The target was the FucU protein.

Target sequence: MLKGIDPRLNADVLYALRAMGHGDMLILSDTNFPSDAIAQTTVHGELLRMENLTVAGAADAILSVMPLDTFVDDFAGRMEIVDDAATIPPVQQEVQDAIAATGETRSMVGIERFAFYDLAREAYAVIQTGERRFYGCIMLRKGVIGPDE

Starting binder sequence: GGEELVREWKREIRAALAEFKADPGSKEKLKDLYDVKRVVKRELARARGLSPELREEIERHIEETEDEQVEVLLANQ

Backbone model:
């Protein structure tokens, strides 16, 4: 274990989060997302796992160390429900709550489902969580920590 | 060869950075820069036969570009 580091963050996840640059995208996926195949196309190139956590639990742990982008509107995103883009299911509301707990006031942007798959193929990495609810897929965009923080 | 690939990657990143620096308030130009860096990082991760020296050269260029990107953004606030 490490002092000051959330114990839910495993070594492989910590490595990826530290190696990500400003503006890089991280995908958190539920158990029905084709995570392994998509992860092979990402910069990291292999699937990361936080399978003991819900997607919101994983987001909470990740956001304890990773800053969110403040320079673009799509600082974070959620997979829209097909033909029901405006509905925020409870699984995604829980992630939005984890984001708000950091002091962030912006809401995740909606991303159309097939656009989400395309975006995930281009991400830095995919983390498969243990989330069993449908539409438990989100994107987080890494920001910066300024020199005076 | 590998030298030509690294030269081409550097040129693509420099072009996107220059467009961003010319219009640092543009979210569109910033995202173009994010995208070019991401594409190069992905290609670099899959490049086979690239010498350690050339790999280090492009990795350093990406790091320097990210430093400039952040510097410009903070100055434009």

All structures and binding effects described here were predicted by computation, not measured.

The first mutant was R38->I + R42->K + Q69->K. Both binder arginines had formed salt bridges with target E122, and Q69 had hydrogen-bonded to target H22. The predicted effect was strongly unfavorable for binding. No reliable complex emerged to explain why, and the starting design remained the baseline.

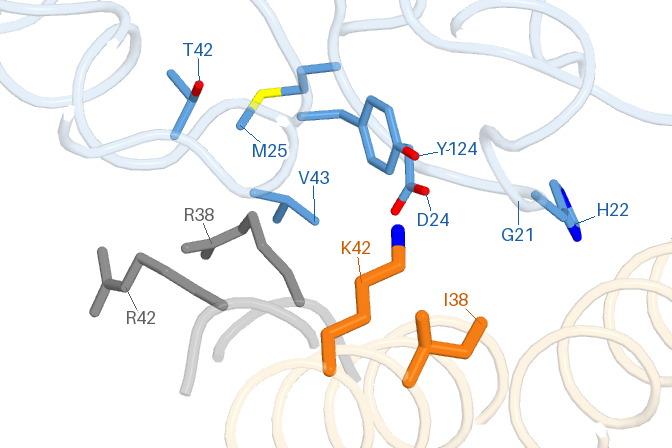
R38->I and R42->K overlaid on the baseline's pose near target D24, V43 and Y124, with old side chains gray, new ones orange and target residues blue. In every panel, a dashed line is a polar contact in that particular model; some don't hold up in repeat predictions, and the text doesn't count them.

In K37->T + K41->S + R46->H, the original residues had bonded, respectively, to the target's H22 backbone, D24 carboxylate, and Q40 and T42 backbones. The computed verdict on binding was much worse. Binder H46 kept the bond to target T42, but the other polar links vanished, probably because shorter side chains could not reach.

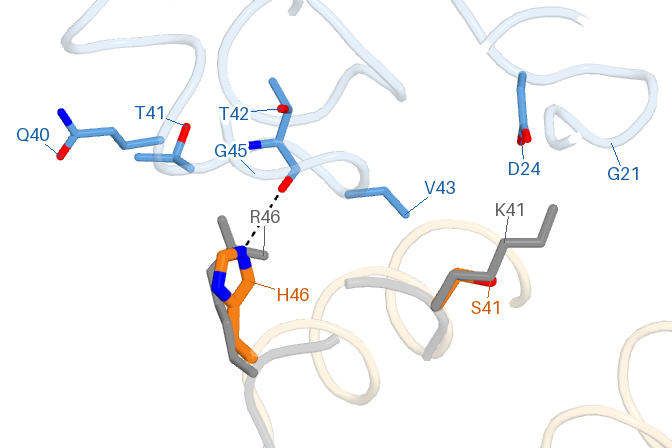
R46->H and K41->S near target D24, Q40, T42 and V43.

R42->N + A45->W replaced a salt-bridge partner of target E122 and an alanine that grazed target V43. The consequence was far weaker predicted binding. The tryptophan lay against target V43 and G45, and the asparagine bonded to the E122 backbone. However, binder R38 and R46 lost their hydrogen bonds to the target backbone, which may have outweighed those gains.

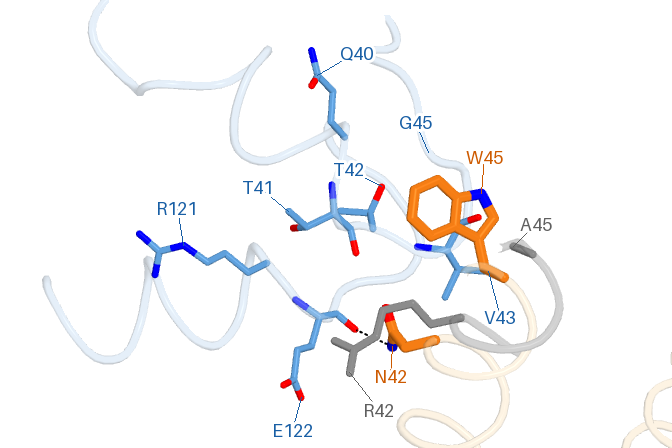
R42->N and A45->W near target V43, G45 and E122.

R38->I + V70->I changed the other arginine paired with target E122 and a valine resting on target V144. Here predicted binding improved, and the mutant became the baseline. Binder I38 settled against target V43 and Y124, while I70 spanned target H22 and V144. Added nonpolar contact plausibly repaid the lost charge pairing.

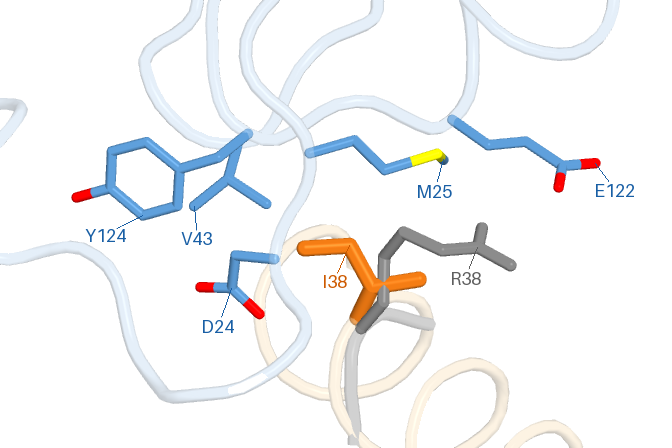
R38->I near target V43, E122 and Y124.

K31->V + R42->T removed a lysine that lay on target V72 and paired with D74, and an arginine that now only brushed the target. Engagement likely faded sharply. The binder could not be placed with confidence, so the loss of the salt bridge was only a possible cause.

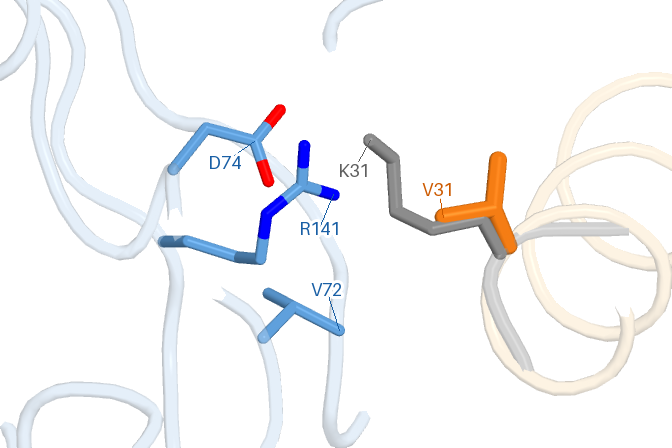
K31->V overlaid on the baseline's pose near target V72, D74 and R141.

In K41->Q + E66->N + I70->Y, the lysine had paired with target D24, the glutamate had skimmed G21 and H22, and the isoleucine had covered H22 and V144. With these replacements, the binder was predicted to fall far below the baseline. The salt bridge disappeared, the tyrosine touched only target V144, and binder I38 and Q77 lost their packing, suggesting a widely disturbed fit.

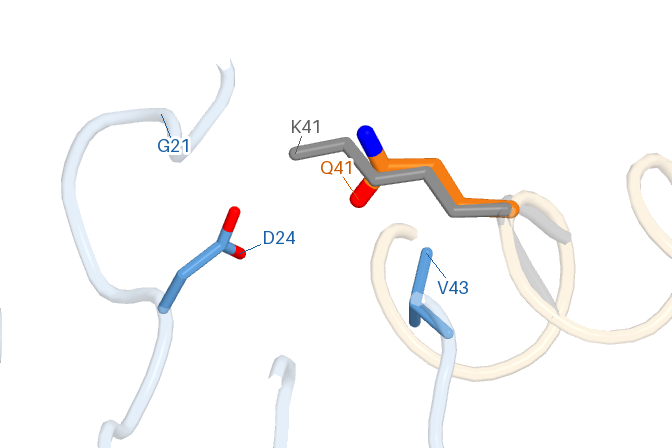
K41->Q near target G21, D24 and V43.

Y34->A + R46->Y replaced a tyrosine that hydrogen-bonded to target H22 and D69 amid G23, V72 and R141, and the arginine holding the target's Q40 and T42 backbones. The modelled effect on binding was highly unfavorable. No dependable arrangement was found; removing such a well-embedded ring may have contributed.

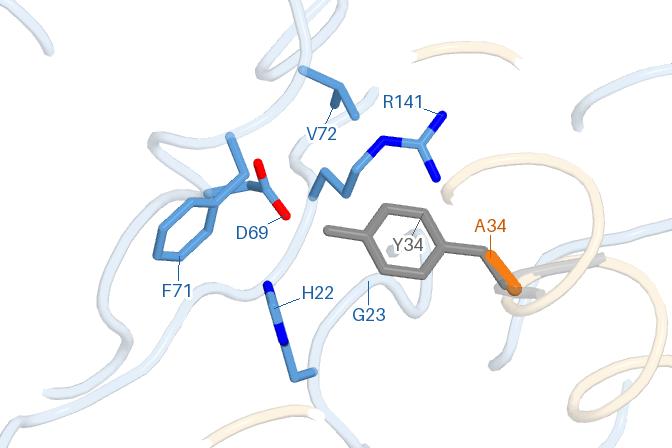
Y34->A overlaid on the baseline's pose near target H22, D69, V72 and R141.

R42->K + Q69->K revisited the loosely engaged arginine and the glutamine bonded to target H22. The verdict was improved predicted binding, and both lysines joined the baseline. Binder K42 bonded to the target's T41 and R121 backbones, lay on V43 and paired with E122. Binder K69 added packing and a backbone bond at target H22, although I38 slipped off target Y124. This design differed from the first mutant only by V70->I, so the other replacements apparently depended on that isoleucine.

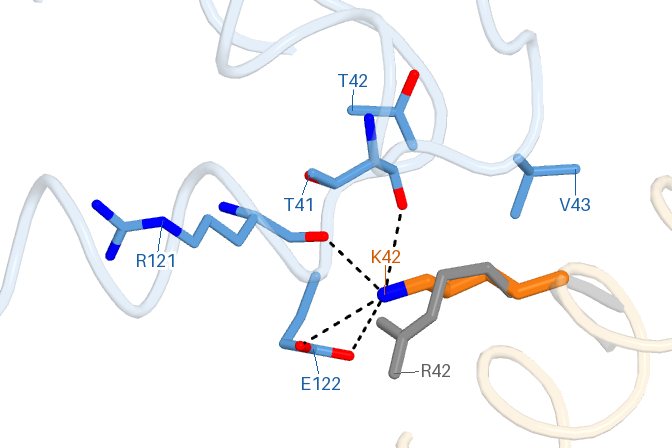
R42->K near target T41, V43, R121 and E122.

L5->R + E53->A altered binder residues in the first and third helices, neither in lasting contact with the target. Predicted binding nevertheless worsened greatly, with no trustworthy complex. Interface contacts did not explain this.

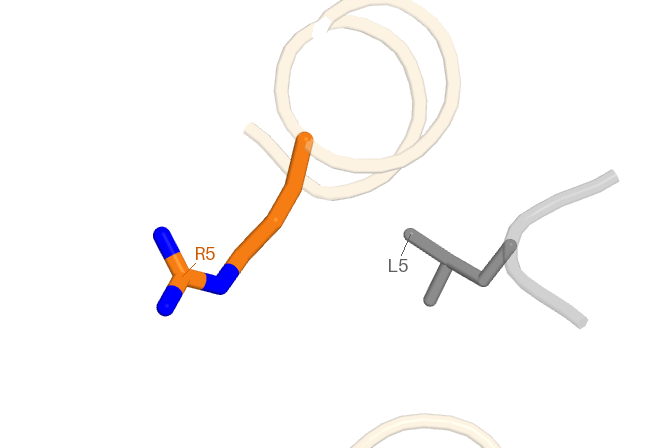
L5->R overlaid on the baseline's pose, with no target residue nearby.

D67->N + L74->F changed an aspartate without a steady target partner and a leucine at the fringe of target F71. Modelled binding suffered badly. The binder's placement became uncertain, leaving the cause unresolved.

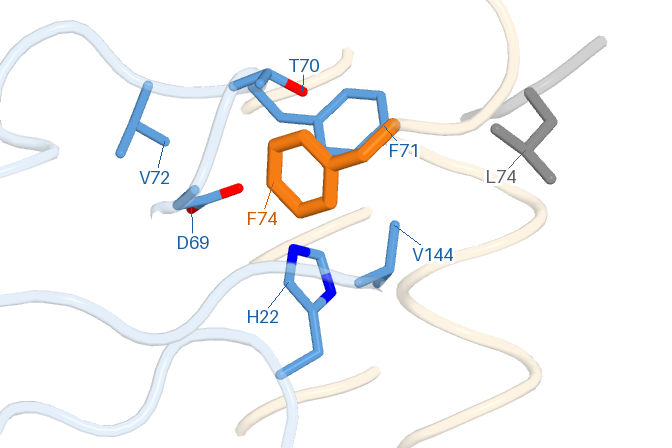
L74->F overlaid on the baseline's pose near target F71, V72 and V144.

L30->Y + Y34->Q replaced a leucine lying on target F71 and V72 and the tyrosine bonded to target H22 and D69. Engagement was expected to weaken greatly. The new tyrosine took over both hydrogen bonds, and the glutamine reached the target's H22 backbone, but neither covered target G23, F71 or R141. Recovering hydrogen bonds apparently could not make up for lost packing.

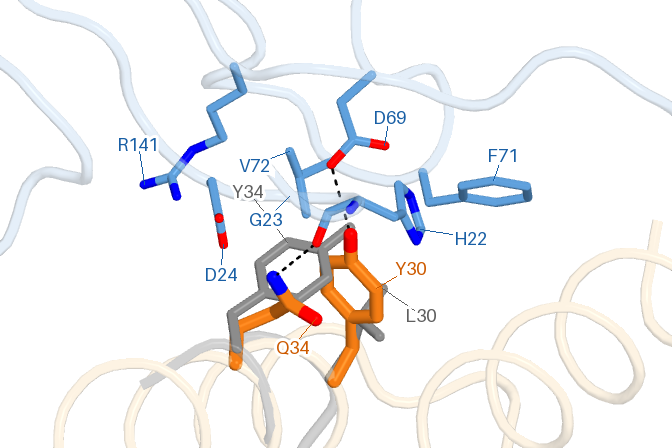
Y34->Q and L30->Y near target H22, D69, F71 and V72.

F20->L + S51->T + T65->I involved no binder residue that regularly touched the target. With these in place, the binder was predicted to underperform the baseline by far. No convincing bound structure resulted, and the contacts offered no reason.

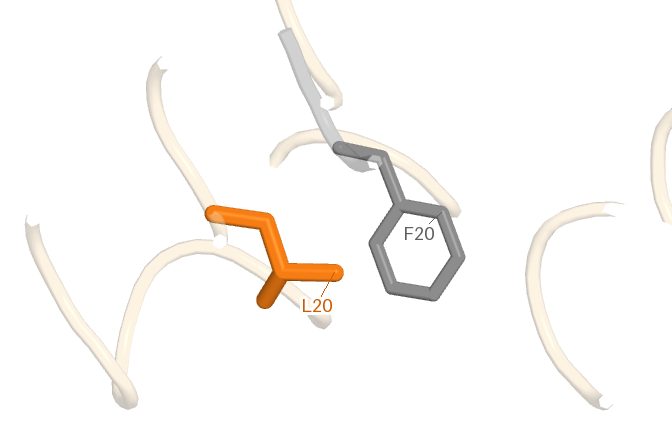
F20->L overlaid on the baseline's pose, with no target residue nearby.

L30->P + K42->Y + L74->A removed two leucines beside target F71 and the lysine linking target T41, R121 and E122. The computed effect was severely unfavorable for binding, and the complex was poorly defined. Proline may have distorted the binder's second helix, and tyrosine could not supply the lysine's charge.

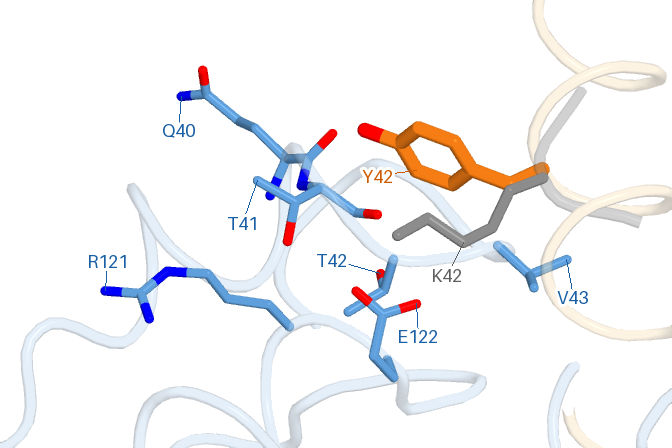
K42->Y overlaid on the baseline's pose near target T41, R121 and E122.

D35->K + K37->E + D67->N changed the charges of binder residues that, in this baseline, had no stable target contact. Binding was judged improved in the prediction, and all three were carried forward. Of the new residues, only E37 even grazed the target, at H22, but binder I38 regained target Y124 and I70 regained target H22. The redistributed charge may have helped indirectly, by adjusting how the helices sat.

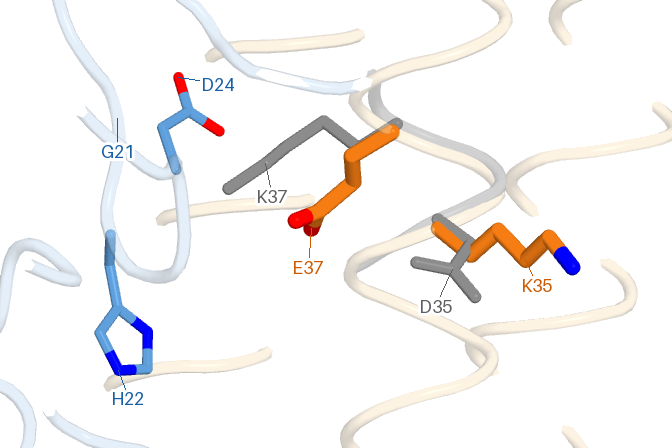
K37->E and D35->K near target G21, H22 and D24.

K42->R + K69->I + I70->T exchanged the lysine paired with target E122 and two residues lying against target H22. The consequence was a steep fall in predicted binding. No reliable geometry was obtained, though losing both hydrogen bonding and nonpolar bulk beside that histidine was a plausible cause.

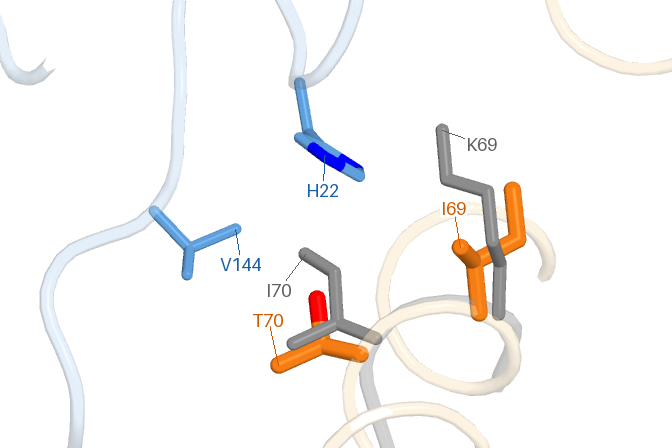
I70->T and K69->I overlaid on the baseline's pose near target H22 and V144.

In K31->Y + I38->V + K69->E, the old residues had respectively paired with target D74, covered target V43, A123 and Y124, and gripped target H22. Predicted binding suffered, plainly but not drastically. The tyrosine traded the salt bridge for a hydrogen bond and packing, the valine touched target E122 instead of the nonpolar patch, and the glutamate lacked the bond to the H22 backbone. Any of these could have contributed.

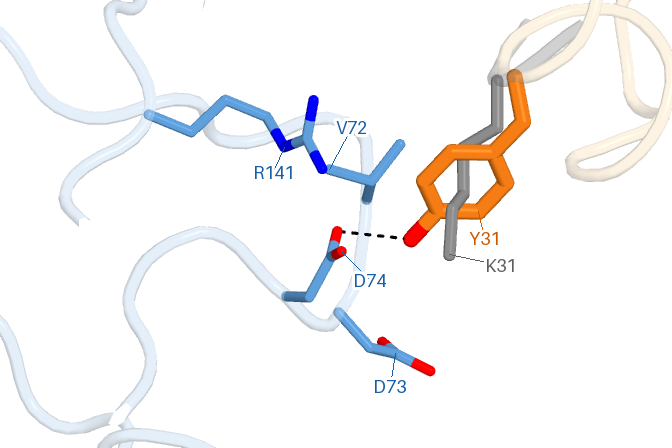
K31->Y near target V72, D73, D74 and R141.

K27->R + I70->V + L74->E altered the partner of target D73, the isoleucine on target H22 and V144, and a leucine skirting target F71 and P147. Engagement likely dropped steeply. No binding mode could be trusted, but the result agreed with the earlier preference for isoleucine over valine at binder position 70.

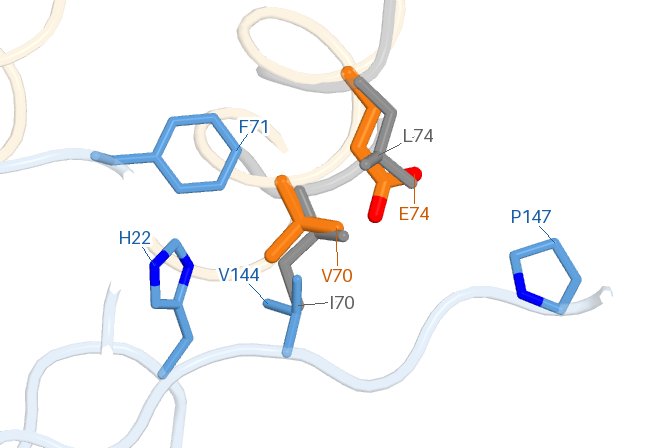
I70->V and L74->E near target H22, F71, V144 and P147.

K41->N + K42->L neutralized the lysines paired with target D24 and E122. So changed, the binder was predicted to trail the baseline by a wide margin. Both new residues still touched target V43, and binder K35 picked up target E122, while I70 left target H22. Packing and a substitute salt bridge seemingly could not replace the lysines' polar network.

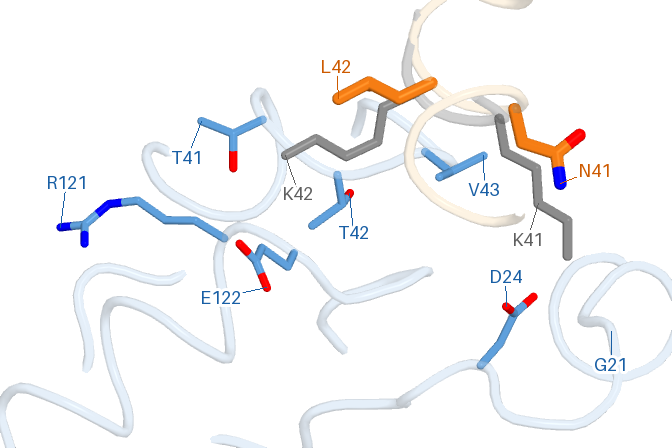
K42->L and K41->N near target D24, V43 and E122.

L30->V + E37->P + R46->L replaced the leucine on target F71 and V72, the glutamate near target H22, and the arginine bonded to target Q40 and T42. The predicted effect on binding was strongly unfavorable. The valine reached only target V72, the other two made no lasting contact, and binder K69 lost a bond to target H22. Shorter reach and a proline within a helix were both plausible causes.

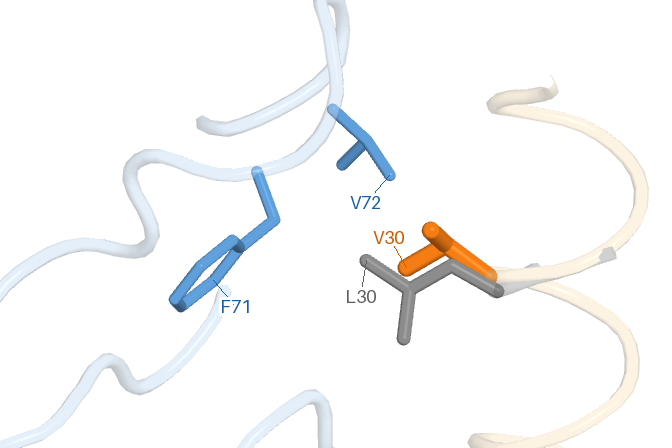
L30->V near target F71 and V72.

The best design carried D35->K + K37->E + R38->I + R42->K + D67->N + Q69->K + V70->I and was predicted to bind far better than the start, with a confidently modelled interface.

Final binder sequence: GGEELVREWKREIRAALAEFKADPGSKEKLKDLYKVEIVVKKELARARGLSPELREEIERHIEETENEKIEVLLANQ

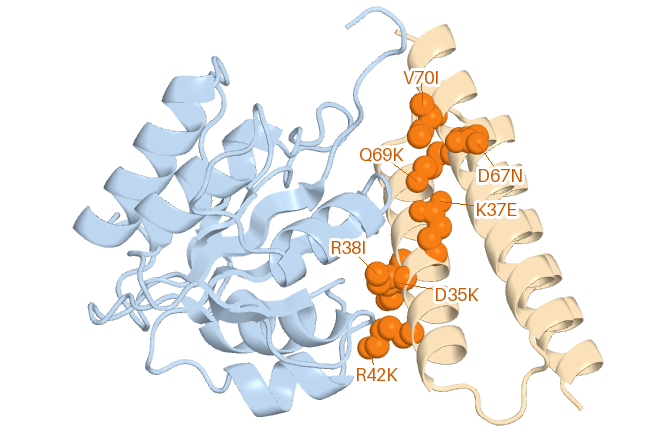
The final complex, with the target pale blue, the binder pale orange and side chains that differ from the start as orange spheres.

Against FucU, the predictions favored fitted nonpolar packing bordered by long, positively charged side chains. On the binder's second helix, Y34 supplied both a ring and hydrogen bonds around target H22 and D69, L30 covered target F71 and V72, and I38 suited the target patch of V43, A123 and Y124. From the third helix, I70 spanned target H22 and V144, K69 bonded to the same histidine, and L73, with the terminal Q77, rested on target F71. Binder lysines 27, 31, 41 and 42 met target D73, D74, D24 and E122, respectively, while binder R46 held the target backbone.

The predictions disfavored mutants that shortened or neutralized these basic residues, removed the ring at binder position 34, gave up I70 or put proline in the second helix. Because the replacements came in groups, most of these preferences were inferred from combinations, and even changes away from the interface could not be assumed harmless.